# Reading a Helical Binding Site: A Nanobody Against an Hpt Domain

How does a small protein grip a surface that is greasy in one spot and charged in the next? The site here lies mostly on helices. Leucine, phenylalanine and methionine offer oily patches, but lysines and glutamates crowd around them, so a binder needs side chains that can bury against carbon without stranding a charge.

The target is an Hpt domain-containing protein from Lachnospiraceae, and the sequence shown may be one domain of it. The binder is a nanobody, a single antibody domain that makes contact largely through three loops, CDR1, CDR2 and CDR3. All effects described here come from computer-predicted structures judged at the binding interface, not from laboratory measurements. Residues are numbered sequentially along each chain.

Target sequence: MLLKECYDSFGGSYETIMQRLPREETVKKFALKFLSDPSFGDLHKALECGDYERAFLAAHSLKGVSSNLAFARLSISSGELTELLRDRESRIPDEESCRELFERVTTDYEAVTKALMELEQNSEADV

Starting nanobody: QVKLQESGGGLVQPGGSLRLSCASSVPISDSARLGWYRQAPGKQRELVAGIINGVVKYYADSVKGRFTISRDDAKNTVFLQMNSLTTEDTAVYYCNAKDSDDDDDYDYWGQGTQVTVSS

Here is the predicted structure of the unmutated complex.
């Protein structure tokens, strides 16, 4: 799998990341480290526990890492969840909206991680 | 130091089931990527199933719907339930745990367990 095809498959911006990191080997190295980023796992656990402060922090981190790596679709969905979870007045977010946005984040995260694992496996085979 | 040991392999008829286990010498962090790989004779090692962030599960297309990866509550054992086995599933199966932290990258492999699907 080519790096551009990988980014296209999950709605990432290959053009954006190549402007930031002009060598594909550098982009690949940092993209693959995302597979060990804890933000999604932290988000999932926090939402299961109803810990909306921790959920906000995890969603915000996921948005930031996704944006830095030009994972545009995931950055948008995690950003929408971040704004829903932003606690300005100790409000509990609407549970239906939270579930719907989290499902979108999950779908986008799974698309990214599947493509990155396929990219990683093909690179190990080419060596 | 993490040490991984697979068990549960063996000879099974087509259509049968096996459950592989991977015992870890220490509990494995949720930040680690857990995986089962397999390698048939003359073929490259391939990722079969994985757990990312303790919650997100991945399956290769060739096993989706038939295999299930899981882990125990103590986080020191990883399982692969293999149903509806075919001769194409014959391989050595390896357990793997990866963690990529700043300067402390971990990539640990078990010794492998043989699965043979034959009439």
């Amino acid at each position: 799998m080519l790096l551009k095809e990988c980014y296209d498959s999950f709605g990432g911006s290959y053009e954006t990341i190549m402007q930031r990191l002009p060598r594909e080997e550098t982009v690949k190295k940092f993209a693959l480290k995302f597979l060990s980023d804890p933000s999604f796992g932290d988000l999932h656990k926090a939402l299961e526990c109803g810990d909306y402060e921790r959920a906000f922090l995890a969603a915000h981190s996921l948005k930031g890492v996704s944006s830095n790596l030009a994972f545009a679709r995931l950055s948008i969905s995690s950003g929408e969840l971040t704004e829903l979870l932003r606690d300005r007045e100790s409000r509990i977010p609407d549970e239906e909206s939270c579930r719907e946005l989290f499902e979108r984040v999950t779908t986008d995260y799974e698309a990214v991680t599947k493509a990155l694992m396929e990219l990683e496996q093909n690179s190990e085979a080419d060596v | 130091q993490v040490k991984l040991q697979e068990s549960g392999g063996g000879l099974v008829q087509p259509g049968g089931s096996l459950r592989l286990s991977c015992a870890s010498s220490v509990p494995i962090s949720d930040s680690a990527r857990l995986g089962w790989y397999r390698q048939a004779p003359g073929k490259q090692r391939e990722l079969v199933a994985g757990i990312i962030n303790g919650v997100v599960k991945y399956y290769a297309d060739s096993v989706k719907g038939r295999f299930t990866i899981s882990r125990d509550d103590a986080k020191n054992t990883v399982f692969l339930q293999m149903n509806s086995l075919t001769t194409e599933d014959t391989a050595v199966y390896y357990c793997n745990a990866k963690d990529s932290d700043d300067d402390d990258d971990y990539d640990y492999w078990g010794q492998g367990t043989q699965v043979t699907v034959s009439s």

In the starting model, the binder's CDR2 lies over the target's Phe40, His44, Tyr109 and Met117, its Arg33 reaches Leu35 and Glu120, and its CDR3 approaches Lys33. Each design below changes the current lead, which is replaced only when a design improves on it.

## CDR2 and CDR3 across the helices

What happens with threonine in place of Val55? This CDR2 valine packs against the target's Phe40 and His44. The mutation is predicted to weaken binding, so valine stays. Thr55 still meets His44 but loses Phe40, perhaps because its hydroxyl makes it less suited than valine to an oily aromatic ring.

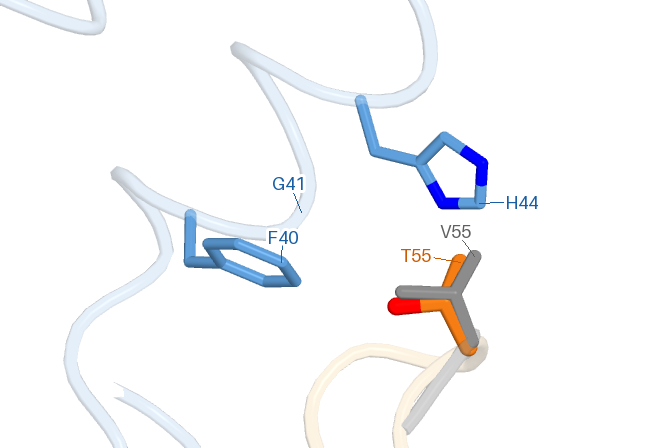
Binder residue 55 with the old valine in gray, the new threonine in orange and the target's Phe40, Gly41 and His44 in blue. Throughout, dashed lines are the polar contacts of just the one model drawn; the description keeps to bonds found in a majority of the models.

Now consider CDR3, where the side chain of Ser100 hydrogen-bonds to the target's Lys33. What would arginine in place of Ser100 do? Predicted binding is about the same, and the lead is unchanged. Arg100 gives up Lys33 and bonds to Ser36 through its backbone, while the binder's Asp61 loses its salt bridge with Lys114. Arginine and Lys33 are both positive, which probably discourages their pairing.

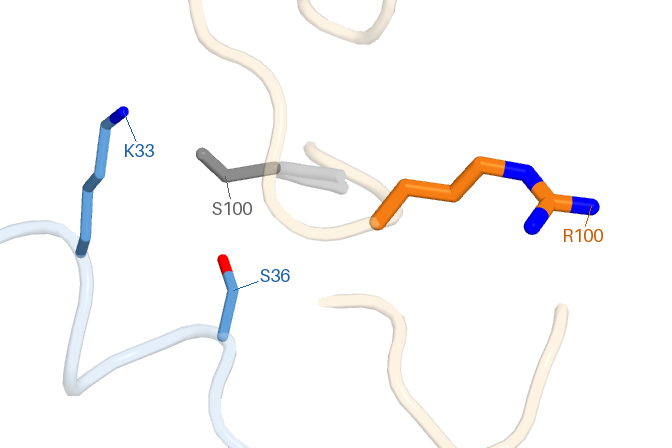
Arginine in place of Ser100, with the target's Lys33 and Ser36.

Back in CDR2, Tyr58 packs on the target's Lys114 and Met117. Does histidine in place of Tyr58 suit this mixed patch? It is predicted to strengthen binding, and it joins the current lead. His58 keeps both contacts, adds packing on Glu110 and Thr113, and hydrogen-bonds to Thr113. A likely reason is that histidine combines an aromatic ring with polar nitrogens, useful where oily and polar groups mingle.

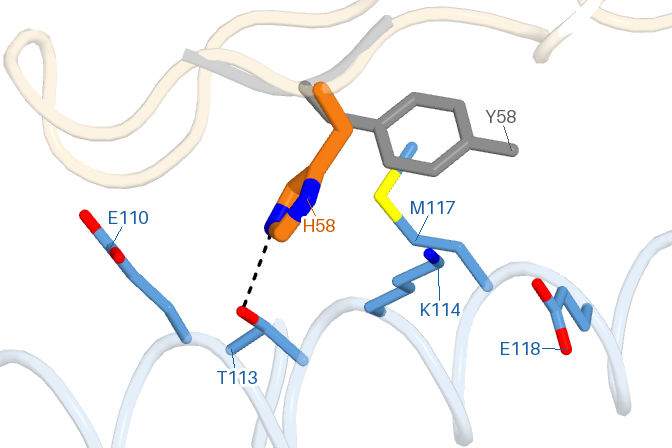
Histidine in place of Tyr58, with the target's Glu110, Thr113, Lys114, Met117 and Glu118.

Asp105, in CDR3, forms a salt bridge with the target's Lys33. What if lysine in place of Asp105 reverses the charge? The model predicts little change in binding, and aspartate is kept. Lys105 has no steady contact with the target, as expected when like charges meet. The lost salt bridge seems to have been worth little overall.

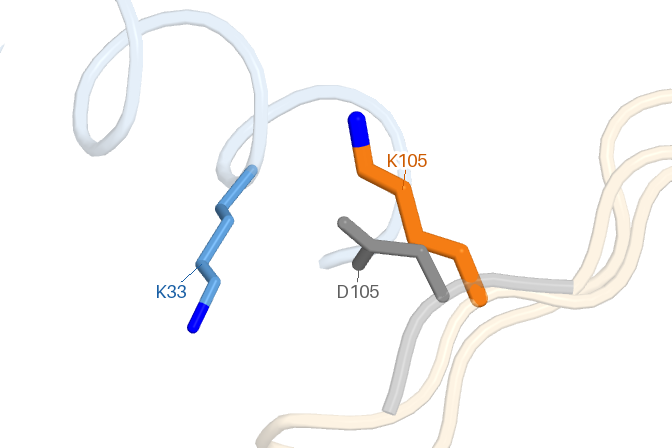
Lysine in place of Asp105, with the target's Lys33.

## CDR1 and its neighbors

Arg33, in CDR1, packs on the target's Leu35 and forms a salt bridge with Glu120. Would alanine in place of Arg33 throw away too much? On the contrary, it is predicted to strengthen binding greatly, and it is carried forward. Ala33 still packs on Leu35. Around it, the side chain of Ser31 now bonds to the backbone of Ser36, and Tyr37 bonds to the backbone of Met117 and packs on Glu120. There are losses too: His58 leaves Met117, and Lys98 drops a salt bridge with Glu124. The inference is that removing a long, charged side chain lets its neighbors sit closer.

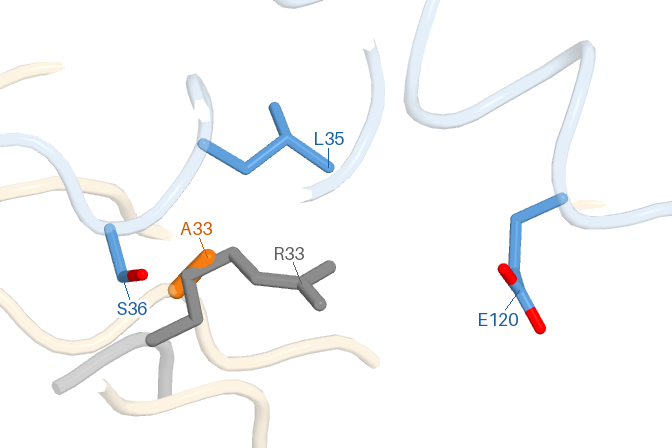
Alanine in place of Arg33, with the target's Leu35, Ser36 and Glu120.

Asn53, in CDR2, hydrogen-bonds to the backbone of the target's Asp37 and to Tyr109, and packs on Gly41. Can serine in place of Asn53 do the same work? Predicted binding hardly moves, so the lead keeps asparagine. Ser53 loses Asp37 and Gly41 but holds its bond to Tyr109 and packs on it, while Val56 gains contact with Glu110. These gains and losses may roughly cancel.

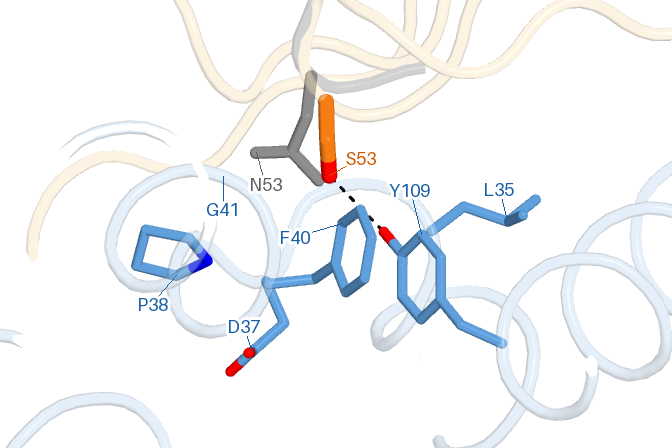
Serine in place of Asn53, with the target's Leu35, Asp37, Pro38, Phe40, Gly41 and Tyr109.

In the current lead, Asp105 both packs on Lys33 and pairs with its charge. What does a neutral side chain do here, with threonine in place of Asp105? The design is predicted to bind about as well as the lead, which stands. Thr105 only grazes Lys33. Again, losing the salt bridge carries no clear predicted cost.

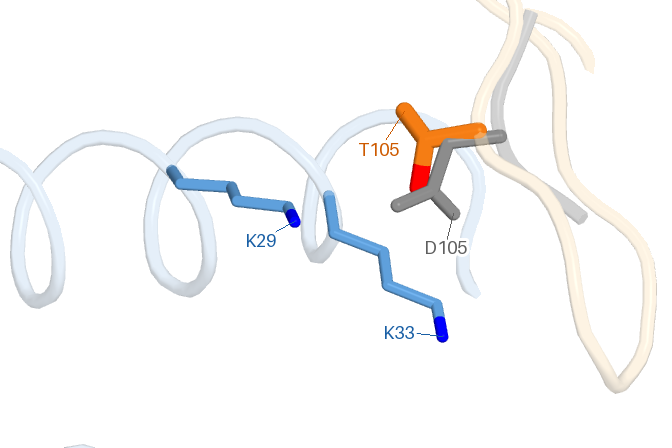
Threonine in place of Asp105, with the target's Lys29 and Lys33.

Next come two CDR1 mutations together: aspartate in place of Ser31 and aspartate in place of Leu34. Ser31 bonds to the backbone of Ser36 and packs on Pro38; Leu34 makes only a faint contact with Met117. How does the pair fare? It is predicted to weaken binding, and neither mutation is kept. Asp31 retains Pro38 but loses the bond to Ser36, and Asp34 touches Met117 as lightly as leucine did. Nearby, Asn53 lets go of Asp37 and Val55 of Phe40. The added negative charges may be unwelcome, but this design cannot say which one matters.

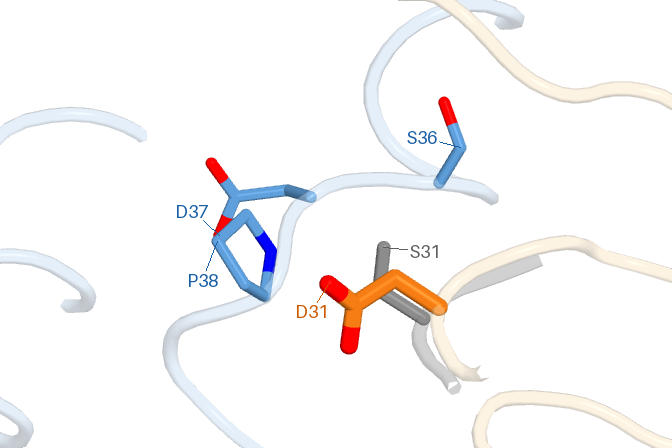
Aspartate in place of Ser31, with the target's Ser36, Asp37 and Pro38.

## CDR2 at the center and at its edge

Another pair falls in CDR2: valine in place of Ile52 and serine in place of Asn53. Ile52 packs on the target's Thr113 and Met117, while Asn53 has the Asp37, Gly41 and Tyr109 contacts already described. What does the combination do? It is predicted to strengthen binding, and both mutations enter the current lead. Val52 now packs on Leu35, Tyr109 and Thr113, and Ser53 bonds to and packs on Tyr109. Val56 gains Glu110, though Val55 loses Phe40 and Arg45 loses a bond to the backbone of Glu120. Serine alone made little difference in the same lead, so the gain appears to need valine, whether by itself or in partnership with serine. Valine's smaller side chain may fit better among these residues.

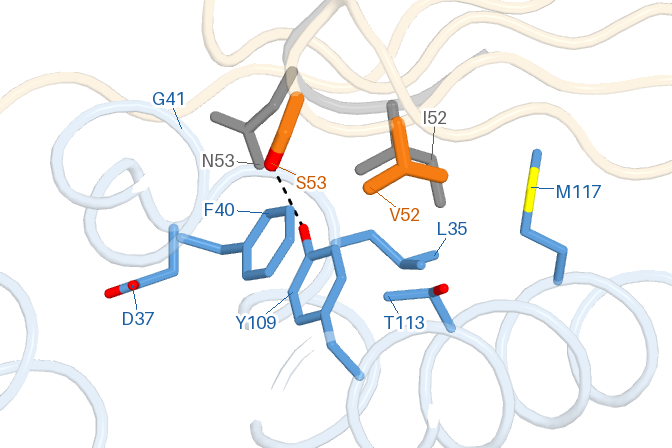
Valine in place of Ile52 and serine in place of Asn53, with the target's Leu35, Asp37, Phe40, Gly41, Tyr109, Thr113 and Met117.

With CDR2 altered, does threonine in place of Asp105 behave differently? The aspartate still packs on and pairs with Lys33. Predicted binding is once more about the same, and aspartate remains. Thr105 packs on Lys33 without the salt bridge, which fits the view that this charge pair adds little.

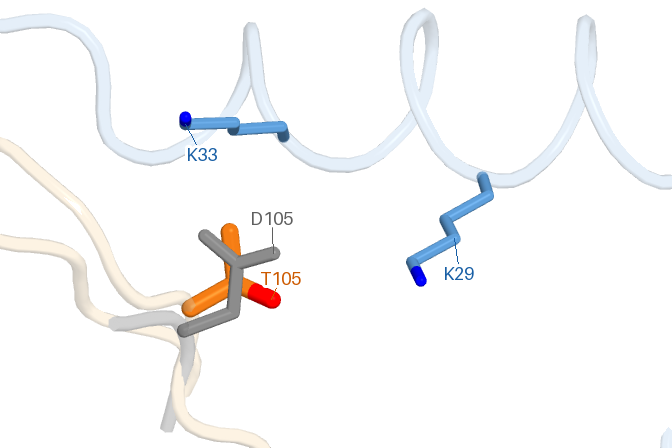
Threonine in place of Asp105 in the newer lead, with the target's Lys29 and Lys33.

Tyr59 sits at the edge of CDR2 and just brushes the target's Lys114. Could leucine in place of Tyr59 matter much? It is predicted to weaken binding severely, and it is rejected. The model no longer places the binder reliably, so there are no new contacts to interpret. The faint contact with Lys114 does not explain so large an effect; loss of the aromatic ring is one possible cause.

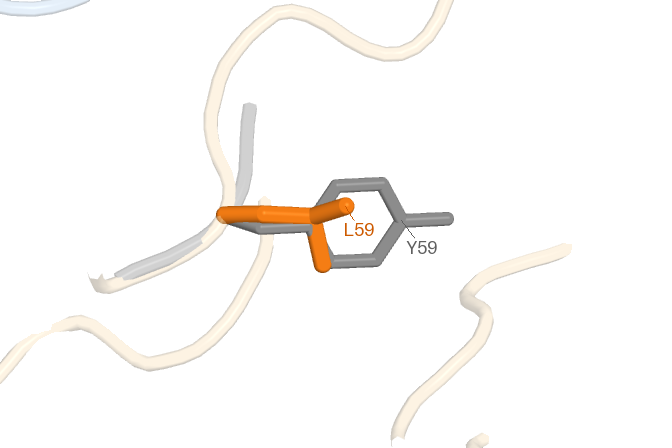
Leucine in place of Tyr59, laid onto the earlier design's pose, with no target residue close enough to be drawn.

What if the ring stays and only the hydroxyl goes, with phenylalanine in place of Tyr59? Predicted binding is essentially level with the lead, which keeps tyrosine. Phe59 brushes Lys114 just as tyrosine does. Together with the leucine result, this suggests that the ring matters here and the hydroxyl does not.

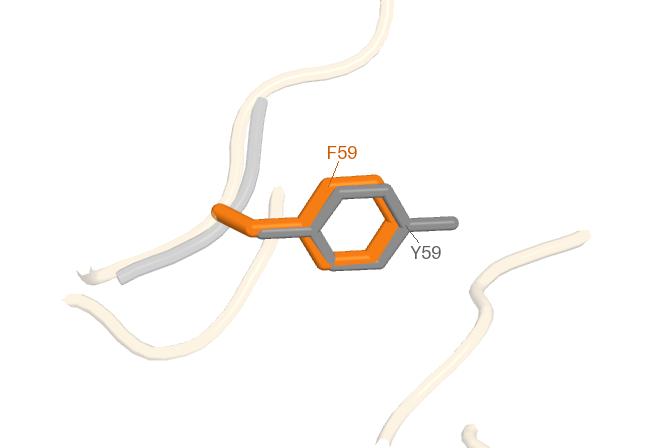
Phenylalanine in place of Tyr59, with no target residue close enough to be drawn.

His58 now packs on Glu110, Thr113 and Lys114, and its side chain bonds to Thr113 and to the backbone of Lys114. How much is lost with serine in place of His58? Very little, by prediction: binding stays about the same, and histidine is retained. Ser58 packs only on Lys114, yet Leu47 gains Glu118, Val52 gains Met117, and the backbone of Tyr59 bonds to Lys114. Tyr37 loses its packing on Glu120. The new contacts may offset the missing ones.

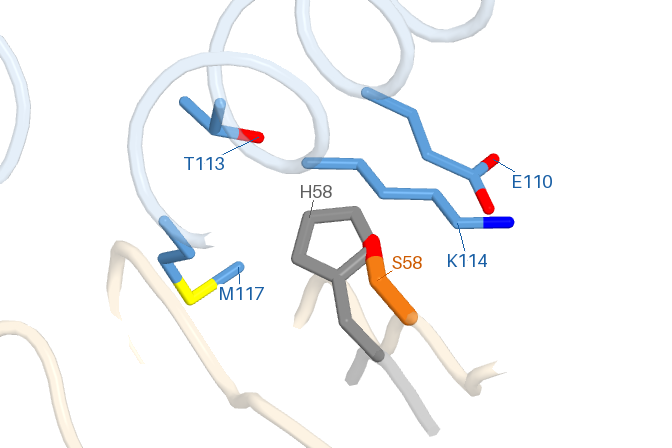
Serine in place of His58, with the target's Glu110, Thr113, Lys114 and Met117.

## Back to CDR1 and the CDR2 core

Leu34 still barely meets Met117. What does aspartate in place of Leu34 do on its own? It is predicted to weaken binding greatly, and leucine stays. Asp34 has the same faint contact, so the interface does not account for the loss. Perhaps the position simply tolerates a charge poorly where leucine offers only hydrocarbon.

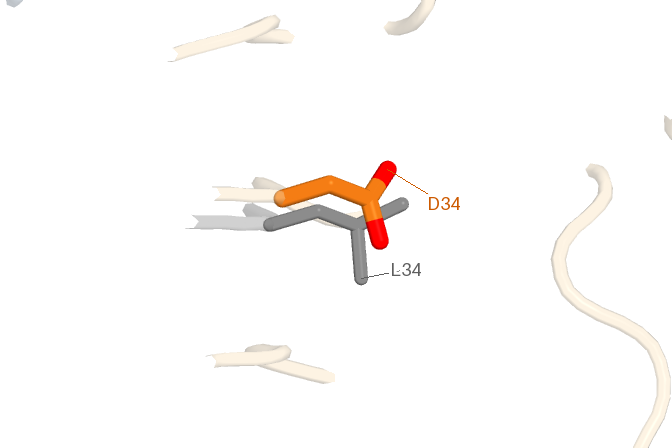
Aspartate in place of Leu34, with no target residue close enough to be drawn.

Val52 packs on Leu35, Tyr109 and Thr113. Would a large aromatic residue, tyrosine in place of Val52, gain more? It is predicted to weaken binding greatly, and valine is kept. Tyr52 meets Leu35, Thr113 and Met117 but loses Tyr109. Val55 regains Phe40, while Tyr37 loses its bond to the backbone of Met117. Tyrosine is probably too bulky for this spot.

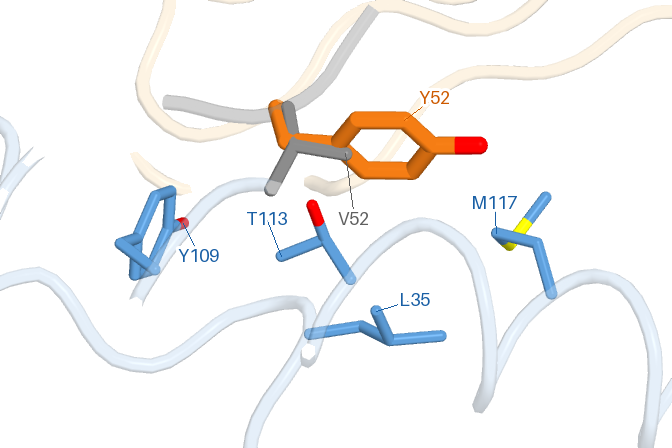
Tyrosine in place of Val52, with the target's Leu35, Tyr109, Thr113 and Met117.

Finally, Ser31 bonds to the backbone of Ser36 and packs on Pro38. What follows from isoleucine in place of Ser31? A large predicted weakening, so serine stays. Ile31 has no steady contact with the target. Ala32 gains Ser36, Leu47 gains Glu118 and Val52 gains Met117, but Asp30 loses its salt bridge with Lys45, Ala33 loses Leu35, and Ser100 loses its bond to Ser36. Isoleucine's side chain cannot hydrogen-bond, which may be where the trouble starts.

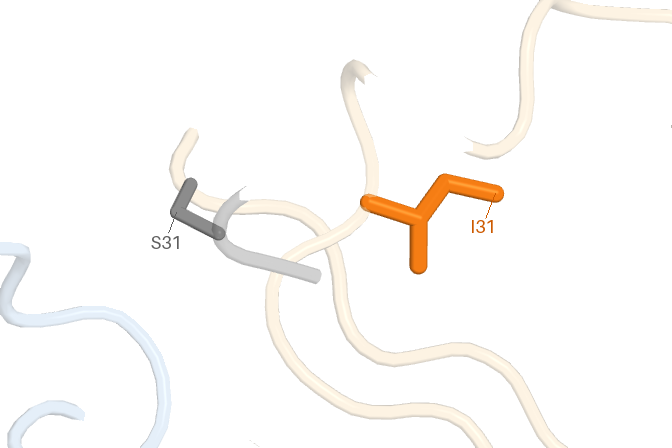
Isoleucine in place of Ser31, with the old binder laid onto the new pose and no target residue close enough to be drawn.

## The whole interface

The best design overall carries four mutations: alanine in place of Arg33, valine in place of Ile52, serine in place of Asn53 and histidine in place of Tyr58. It is predicted to bind far more strongly than the starting nanobody, though whether it binds in reality is unknown.

Final nanobody: QVKLQESGGGLVQPGGSLRLSCASSVPISDSAALGWYRQAPGKQRELVAGIVSGVVKHYADSVKGRFTISRDDAKNTVFLQMNSLTTEDTAVYYCNAKDSDDDDDYDYWGQGTQVTVSS

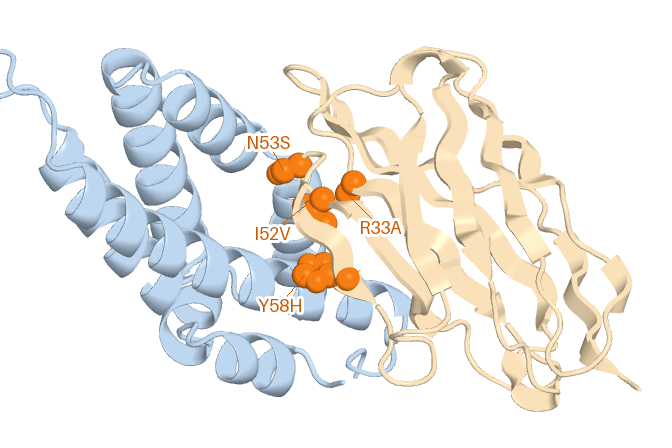
The whole final complex, with the target in pale blue, the binder in pale orange and the side chains that differ from the start as orange spheres.

What does this target want from a binder? In CDR1, the predictions favor a small residue at 33, beside the target's Leu35, and serine at 31, where it can bond to the backbone of Ser36. They favor leucine over aspartate at 34, even though it hardly touches the target.

In CDR2, they favor compact, oily side chains: valine rather than tyrosine at 52, and valine rather than threonine at 55. The step from isoleucine to valine at 52 was tried only alongside serine at 53, so its separate value is unsettled. Position 58 suits a polar residue; histidine improves on tyrosine, but serine later does about as well. Position 59 calls for an aromatic ring, with or without a hydroxyl.

CDR3 looks more forgiving where it was tested. Serine and arginine are about equal at 100, as are aspartate, lysine and threonine at 105, despite the salt bridge that aspartate makes with Lys33. The things to avoid, then, are bulk at 52, a charge at 34, an oily side chain at 31 and the loss of the ring at 59. The broader lesson is that counting attractive contacts is not enough: the predictions can favor giving up a salt bridge, as at 33, when the residues around it settle into better ones.